Engineer: The target is a bacterial 1,4-dihydroxy-2-naphthoyl-CoA hydrolase, and the site spans several strands, their neighboring loops and a helical stretch near the C-terminus.

Target sequence: MKAIFSTELEMIVPFHDVDSMGITWHGNYLRYFEVARCKLLDELGYNYRQMMNSGYAWPIVDTQLKYVKSSTFDQKLIVHAAIVEWENRLRINYQIKDADTQQRITKGYTIQAAVEINTEELCFVTPDIFRARILPLLDESSLTDELIQERERLSSLKVSAS

Starting minibinder, 91 residues: SSFSEEKAREFLEFVKSSGGEDFEEIKQAFFDLFWELAEELDEKIKEVKNSNKSKKEKKRKLREIEKERKNIEKLFQKLQREIRKRRRRQR

In silico complex, binder last:
């Protein structure tokens, strides 16, 4: 599956994230995903503050993690986050590797759906403000005449800087 | 008139015709339908992109999928209006 937009985050496992067995507590990998997701969305130009300002909440509605190898205090990790689905839902795939050995530590995904804040309505198609940031990133092989026209129509949409 | 559009239309008619259904069950069925239809559209796109068809034929099929998505979106808007009517009655 080809990512349309991605980022990486370097981090070091802090002592507070390690459990009594000397390994990273499994729940902290979701926090690492979250930091990478926030960076990804900020770089896309549609971070969580911009999402709220646009009138859409983007709750996570599905997530999955698979634990491949444990990590420990002071270990350097690379957290990779990539947008892979955008048309009805925002799916972000994650991969965490040891920065030195490139061994996979954890992988997973989150799926977010757009909900209009005032009406609480679920959006079957992702909102125009989000699509304005996505459409310029697509390969020509993914662009239909309708998507090209939509990209042109949406090119005048302004998203607040944050 | 895909299978996905037909499912959405049938559910809309069900919601319109039901008189005493549990609102929470209708709401859950609506979210389940959303997931099913989104997955089906994504699978169709993946199949087109992975096919041995020409570039022209791939774009034609992608256009058909986008038309289906827009038709389903219209039905979803109607569904959510009907579900809001149920919420008011249940209160």
């Amino acid at each position: 599956m080809k990512a349309i937009f991605s980022t990486e985050l370097e981090m070091i496992v802090p002592f507070h994230d390690v459990d009594s067995m000397g390994i990273t507590w499994h729940g902290n990998y979701l926090r690492y995903f979250e930091v990478a997701r926030c960076k990804l969305l900020d770089e896309l130009g549609y971070n969580y503050r911009q999402m709220m300002n646009s009138g859409y909440a983007w709750p996570i509605v599905d997530t999955q993690l698979k634990y491949v190898k444990s990590s420990t205090f002071d270990q350097k990790l690379i957290v990779h986050a990539a947008i892979v689905e955008w048309e009805n839902r925002l799916r972000i795939n994650y991969q965490i590797k040891d920065a030195d050995t490139q061994q996979r530590i954890t992988k997973g995904y989150t799926i977010q759906a757009a909900v209009e804040i005032n009406t609480e309505e679920l959006c079957f198609v992702t909102p125009d403000i989000f699509r304005a940031r996505i459409l310029p990133l697509l390969d020509e092989s993914s662009l239909t005449d309708e998507l090209i026209q939509e990209r042109e129509r949406l090119s005048s949409l302004k998203v607040s800087a944050s | 008139s895909s299978f996905s559009e037909e499912k959405a239309r049938e559910f809309l008619e069900f919601v319109k015709s039901s008189g005493g259904e549990d609102f929470e069950e209708i709401k859950q069925a609506f979210f389940d339908l959303f997931w099913e239809l989104a997955e089906e559209l994504d699978e169709k796109i993946k199949e087109v992109k992975n096919s041995n068809k020409s570039k022209k034929e791939k774009k034609r099929k992608l256009r058909e999928i986008e038309k289906e998505r827009k038709n389903i979106e219209k039905l979803f808007q109607k569904l959510q209006r009907e579900i809001r009517k149920r919420r008011r009655r249940q209160r």

How do they meet?

Analyst: Binder helices 2 and 3 lie across the target's hydrophobic Val61, Leu122 and Phe124, with its charged Glu87, Arg89 and Glu121 nearby. All structures and binding outcomes here, however reasonable they look, are computed rather than measured. Each round makes swaps in the template, the best design so far, and is compared with it.

Engineer: What happens with alanine 38 to glycine, leucine 41 to arginine and arginine 63 to threonine?

Analyst: The design ranks far lower and has no reliable placement. In the template, Ala38 rests against target Asn88 and Arg89, Leu41 against target Phe124, and Arg63 pairs with target Glu146. Glycine may loosen the helix and arginine may suit the aromatic patch poorly, but their effects can't be separated.

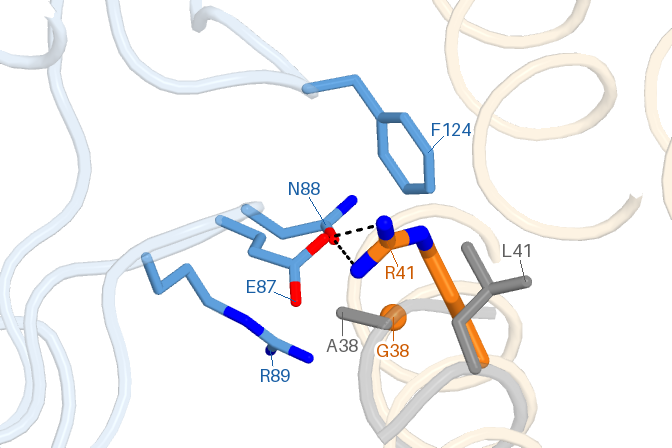
Leucine 41 to arginine and alanine 38 to glycine, old side chains gray and new ones orange, with target Asn88, Arg89 and Phe124 in blue. Throughout, dashed lines are the polar contacts of just the one model drawn; only those that persist from model to model count as bonds in the text.

Engineer: And leucine 37 to arginine with alanine 38 to tyrosine?

Analyst: That also ranks far lower, with no dependable pose. Binder Leu37 normally lies against target Phe124, so arginine brings charge to a greasy contact, while tyrosine probably crowds the space alanine occupies.

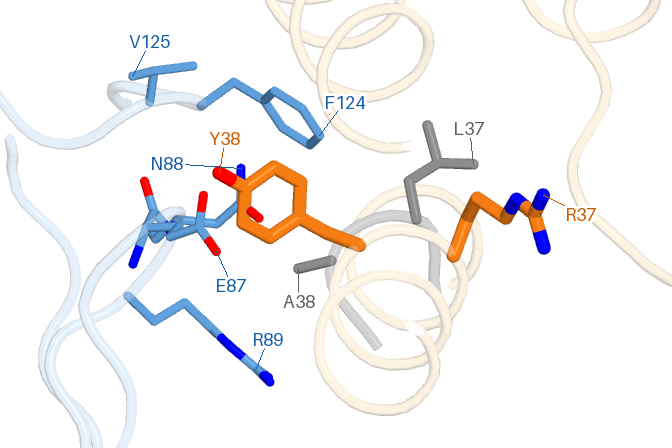
Alanine 38 to tyrosine and leucine 37 to arginine, overlaid on the template's pose near target Asn88, Arg89 and Phe124.

Engineer: What about phenylalanine 30 to leucine, alanine 38 to leucine and glutamate 39 to proline?

Analyst: Far lower again, and the docking is uncertain. The template's Phe30 touches target Leu122, and its Glu39 forms a salt bridge with target Arg89. Proline removes that charge and tends to break helices, and leucine may be too big at 38.

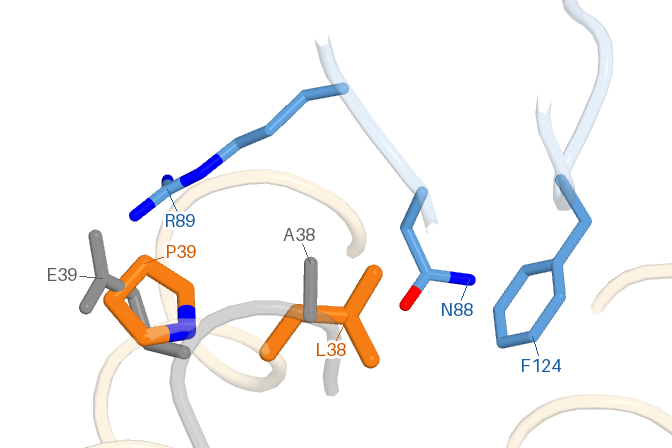
Alanine 38 to leucine and glutamate 39 to proline beside target Asn88, Arg89 and Phe124.

Engineer: How do leucine 41 to threonine, lysine 59 to serine and glutamine 80 to asparagine fare?

Analyst: They rank about level, so the template stays. Binder Thr41 only grazes target Phe124, and Ser59 gives up hydrogen bonds to the target backbone, while Asn80 keeps glutamine's bond to the backbone of target Leu122. Binder Glu39 and Arg63 lose their salt bridges too, suggesting that these polar links are dispensable here.

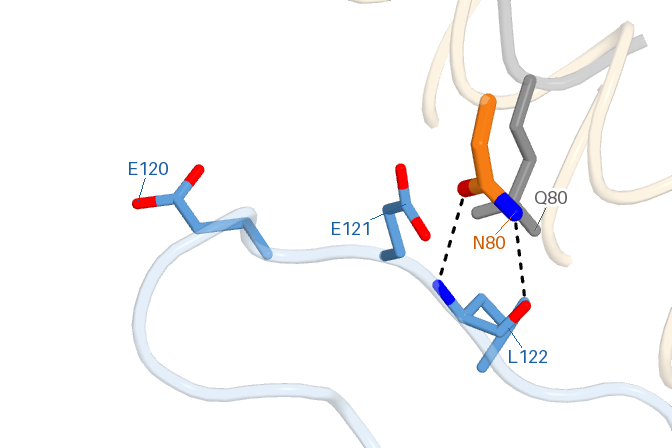
Glutamine 80 to asparagine beside target Glu120, Glu121 and Leu122.

Engineer: Glutamate 39 to glutamine with glutamate 73 to leucine?

Analyst: This pair ranks far lower and finds no convincing pose. The template's Glu39 pairs with target Arg89, and its Glu73 leans on target Val125. The previous round loses that same bridge without falling, so the contacts don't readily explain this result.

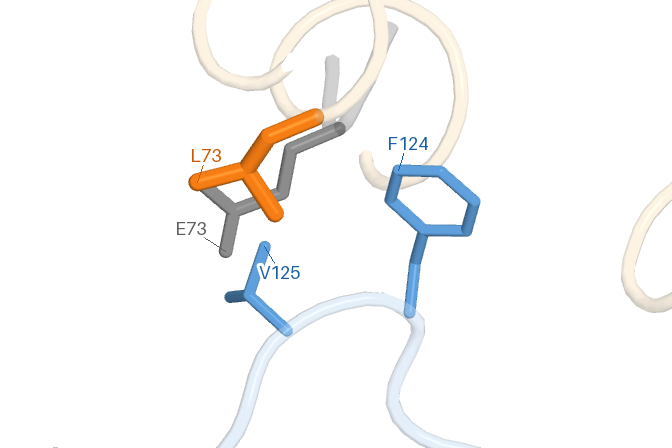
Glutamate 73 to leucine near target Phe124 and Val125.

Engineer: What comes of lysine 59 to phenylalanine and arginine 69 to phenylalanine?

Analyst: A far lower rank, with the placement unresolved. Binder Arg69 forms a salt bridge with target Glu87 and a hydrogen bond with target Asn88, while binder Lys59 bonds to the target backbone at Glu140 and Leu143. A phenyl ring can replace none of those bonds.

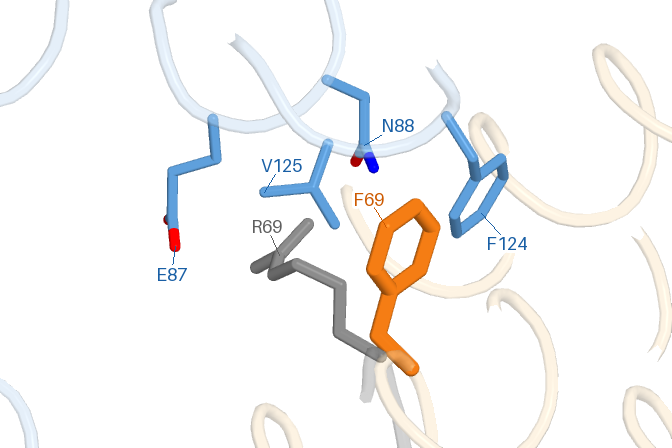
Arginine 69 to phenylalanine, overlaid on the template's pose near target Glu87, Asn88 and Val125.

Engineer: Suppose the swaps are glutamate 66 to glutamine, arginine 69 to glutamate and phenylalanine 76 to tyrosine.

Analyst: The result ranks lower. Binder Gln66 escapes a like charge at target Glu87 and bonds to target Thr144, and binder Tyr76 bonds to the backbone of target Leu122. Position 69 switches its salt bridge from target Glu87 to Arg131. However, binder Phe34 loses contact with target Arg89, Ala113 and Leu122, which may outweigh the new bonds.

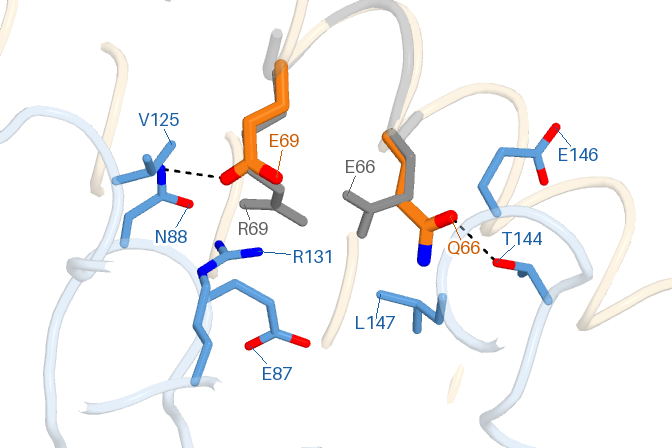
Arginine 69 to glutamate and glutamate 66 to glutamine among target Glu87, Asn88, Arg131 and Thr144.

Engineer: And glutamine 80 to tyrosine with arginine 87 to lysine?

Analyst: It ranks lower, and the binder shifts. Its Tyr80 lies against target Val115 and Leu122 but lacks the backbone hydrogen bond, and its Lys87 loses arginine's faint touch on target Glu120. Binder Gln77 picks up the backbone bond, yet Phe34 and Leu37 on helix 2 lose packing, perhaps the price of accommodating the ring.

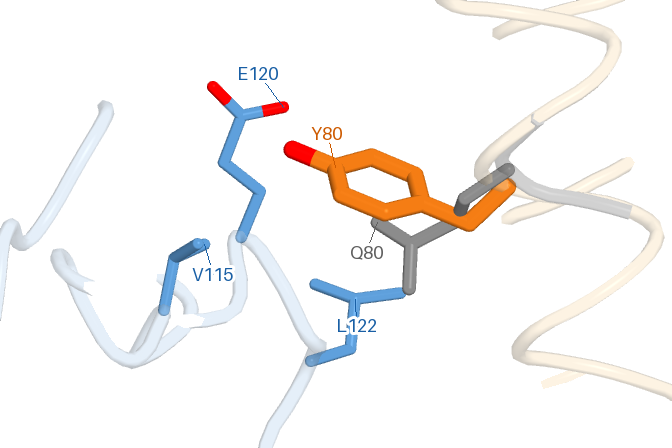
Glutamine 80 to tyrosine near target Val115, Glu120 and Leu122, with the old binder overlaid on the new pose.

Engineer: What about phenylalanine 34 to lysine and tryptophan 35 to glutamate?

Analyst: That design ranks far lower, without a trustworthy pose. The template's Phe34 nestles among target Arg89, Ala113, Leu122 and Phe124, and its Trp35 covers target Val61, Asp62, Arg89 and Ile111. Burying charges on this largely nonpolar surface is probably costly.

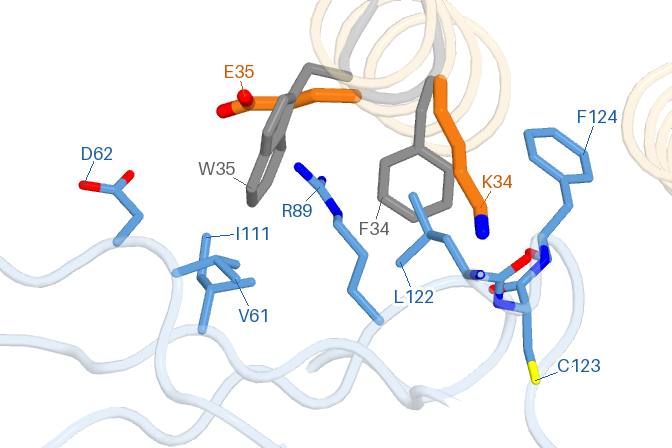
Phenylalanine 34 to lysine and tryptophan 35 to glutamate, overlaid on the template's pose near target Val61, Arg89 and Phe124.

Engineer: Leucine 41 to arginine with arginine 69 to tyrosine?

Analyst: Together they rank far lower, and no clear binding mode emerges. Charge replaces the leucine against target Phe124, while the positive partner of target Glu87 disappears. Either could be responsible.

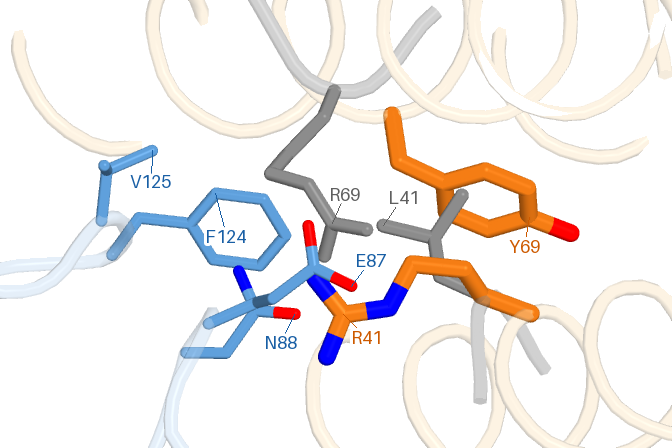
Arginine 69 to tyrosine and leucine 41 to arginine, overlaid on the template's pose near target Glu87 and Phe124.

Engineer: How does a round of tryptophan 35 to valine, isoleucine 45 to tyrosine and arginine 69 to tyrosine go?

Analyst: It ranks far lower with no settled pose, leaving the starting design as the template. Valine has much less reach than tryptophan, and binder Ile45, which only brushes target Glu87, becomes bulkier. An aromatic residue at 69 is a recurring suspect, though it never appears alone.

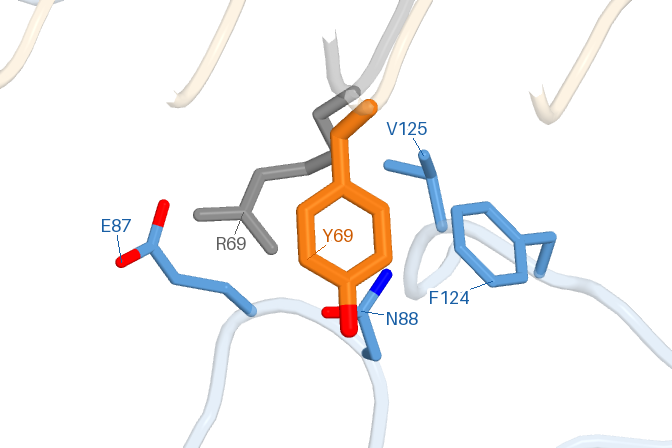
Arginine 69 to tyrosine, overlaid on the template's pose near target Glu87, Asn88 and Val125.

Engineer: What about phenylalanine 34 to histidine, tryptophan 35 to methionine and aspartate 42 to glutamate?

Analyst: This ranks higher and becomes the template. Binder His34 keeps a ring against target Leu122 and Phe124 and adds a hydrogen bond to the backbone of target Cys123. Binder Met35 retains contact with target Val61, while Glu42 loses aspartate's bridge to target Arg89 and sits against the like-charged target Glu85. The binder's Glu39 bridge and Gln80 backbone bond also go. Histidine's new bond may help offset these losses, but no swap is isolated.

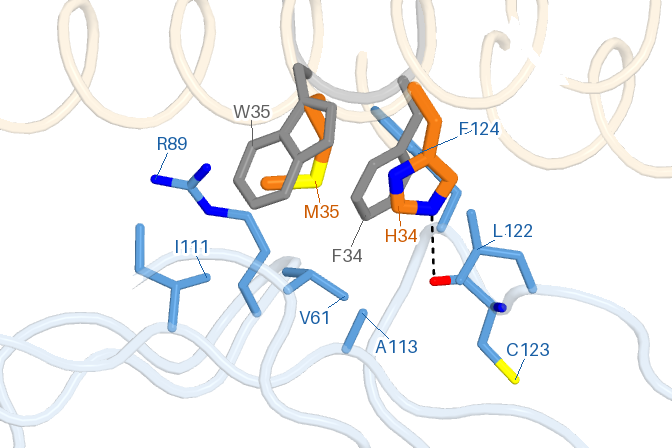
Phenylalanine 34 to histidine and tryptophan 35 to methionine among target Val61, Leu122, Cys123 and Phe124.

Engineer: And glutamate 39 to aspartate with glutamine 80 to asparagine?

Analyst: The design ranks far higher, and both swaps join the template. Each shortens a side chain by one carbon. Binder Asp39 forms a salt bridge with target Arg89, which glutamate only skims, and Asn80 restores the bond to the backbone of target Leu122. Binder His34 gains a bond to the backbone of target Asn88, and binder Phe30 and Phe31 gain contact with target Leu122 and Val115, respectively, suggesting a snugger fit. Asn80 also appears in an earlier, level round, so any benefit may depend on its company.

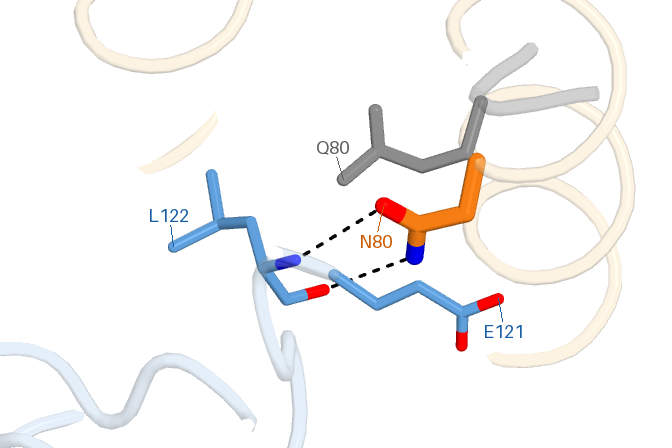
Glutamine 80 to asparagine beside target Glu121 and Leu122.

Engineer: What follows from aspartate 22 to serine, phenylalanine 31 to leucine and arginine 91 to glutamine?

Analyst: The rank is essentially unchanged, and the swaps aren't kept. Binder loop positions 22 and 91 make no lasting target contact either way. Leu31 still meets target Val61 and Leu122 but not Val115. Binder His34 loses its bond to target Cys123, and Met35 its contact with target Ile111, at little apparent cost.

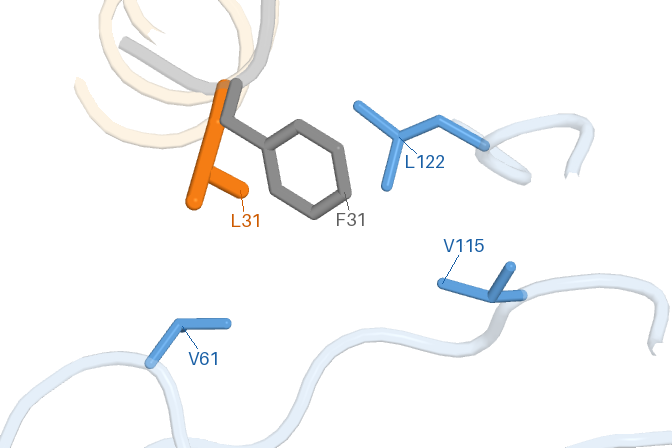
Phenylalanine 31 to leucine near target Val61, Val115 and Leu122.

Engineer: How about isoleucine 45 to lysine, lysine 70 to methionine and arginine 87 to lysine?

Analyst: They rank about even with the template, which stays. Binder Lys45 gains a salt bridge with target Glu87, and Met70 just reaches target Val125. Binder Lys87 keeps the bridge that arginine makes to target Glu120 in this template, but drops its bond to the backbone of target Thr119. Extra bridges may add little where water competes for the charges.

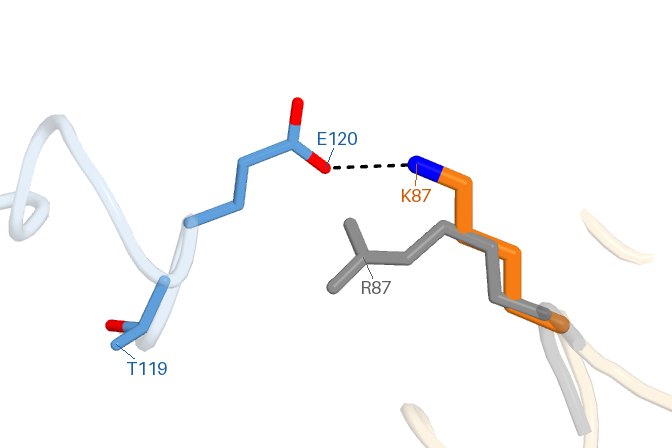
Arginine 87 to lysine beside target Thr119 and Glu120.

Engineer: Which design is best overall?

Analyst: The one carrying phenylalanine 34 to histidine, tryptophan 35 to methionine, glutamate 39 to aspartate, aspartate 42 to glutamate and glutamine 80 to asparagine. It ranks far higher than the start, and its interface is confidently predicted.

Its sequence: SSFSEEKAREFLEFVKSSGGEDFEEIKQAFFDLHMELADELEEKIKEVKNSNKSKKEKKRKLREIEKERKNIEKLFQKLNREIRKRRRRQR

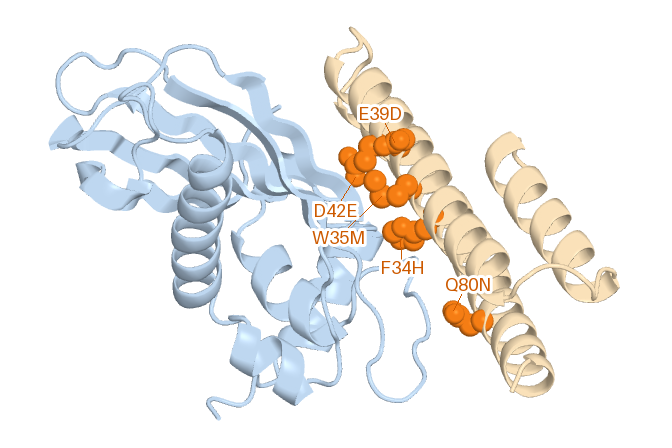
The whole final complex, target pale blue and binder pale orange, with side chains that differ from the start as orange spheres.

Engineer: So what does this target want from a binder?

Analyst: The predictions favor nonpolar cover for target Val61, Leu122 and Phe124, supplied by binder Phe30, Phe31, Met35, Leu37, Leu41, Ile72 and Phe76, with leucine tolerated at 31 and threonine at 41. They favor side chains that hydrogen-bond to the target backbone, as binder His34 and Asn80 do. Beside target Arg89 they prefer small Ala38 and short, acidic Asp39 on the binder, and facing target Glu87 and Asn88, a positive Arg69.

They disfavor designs with charges at binder positions 34, 35, 37 or 41, glycine or bulk at 38, proline at 39, or aromatic rings at 69 or 80, as well as glutamine at 39 paired with leucine at 73. Because every round combines swaps, these preferences for individual positions remain inferences.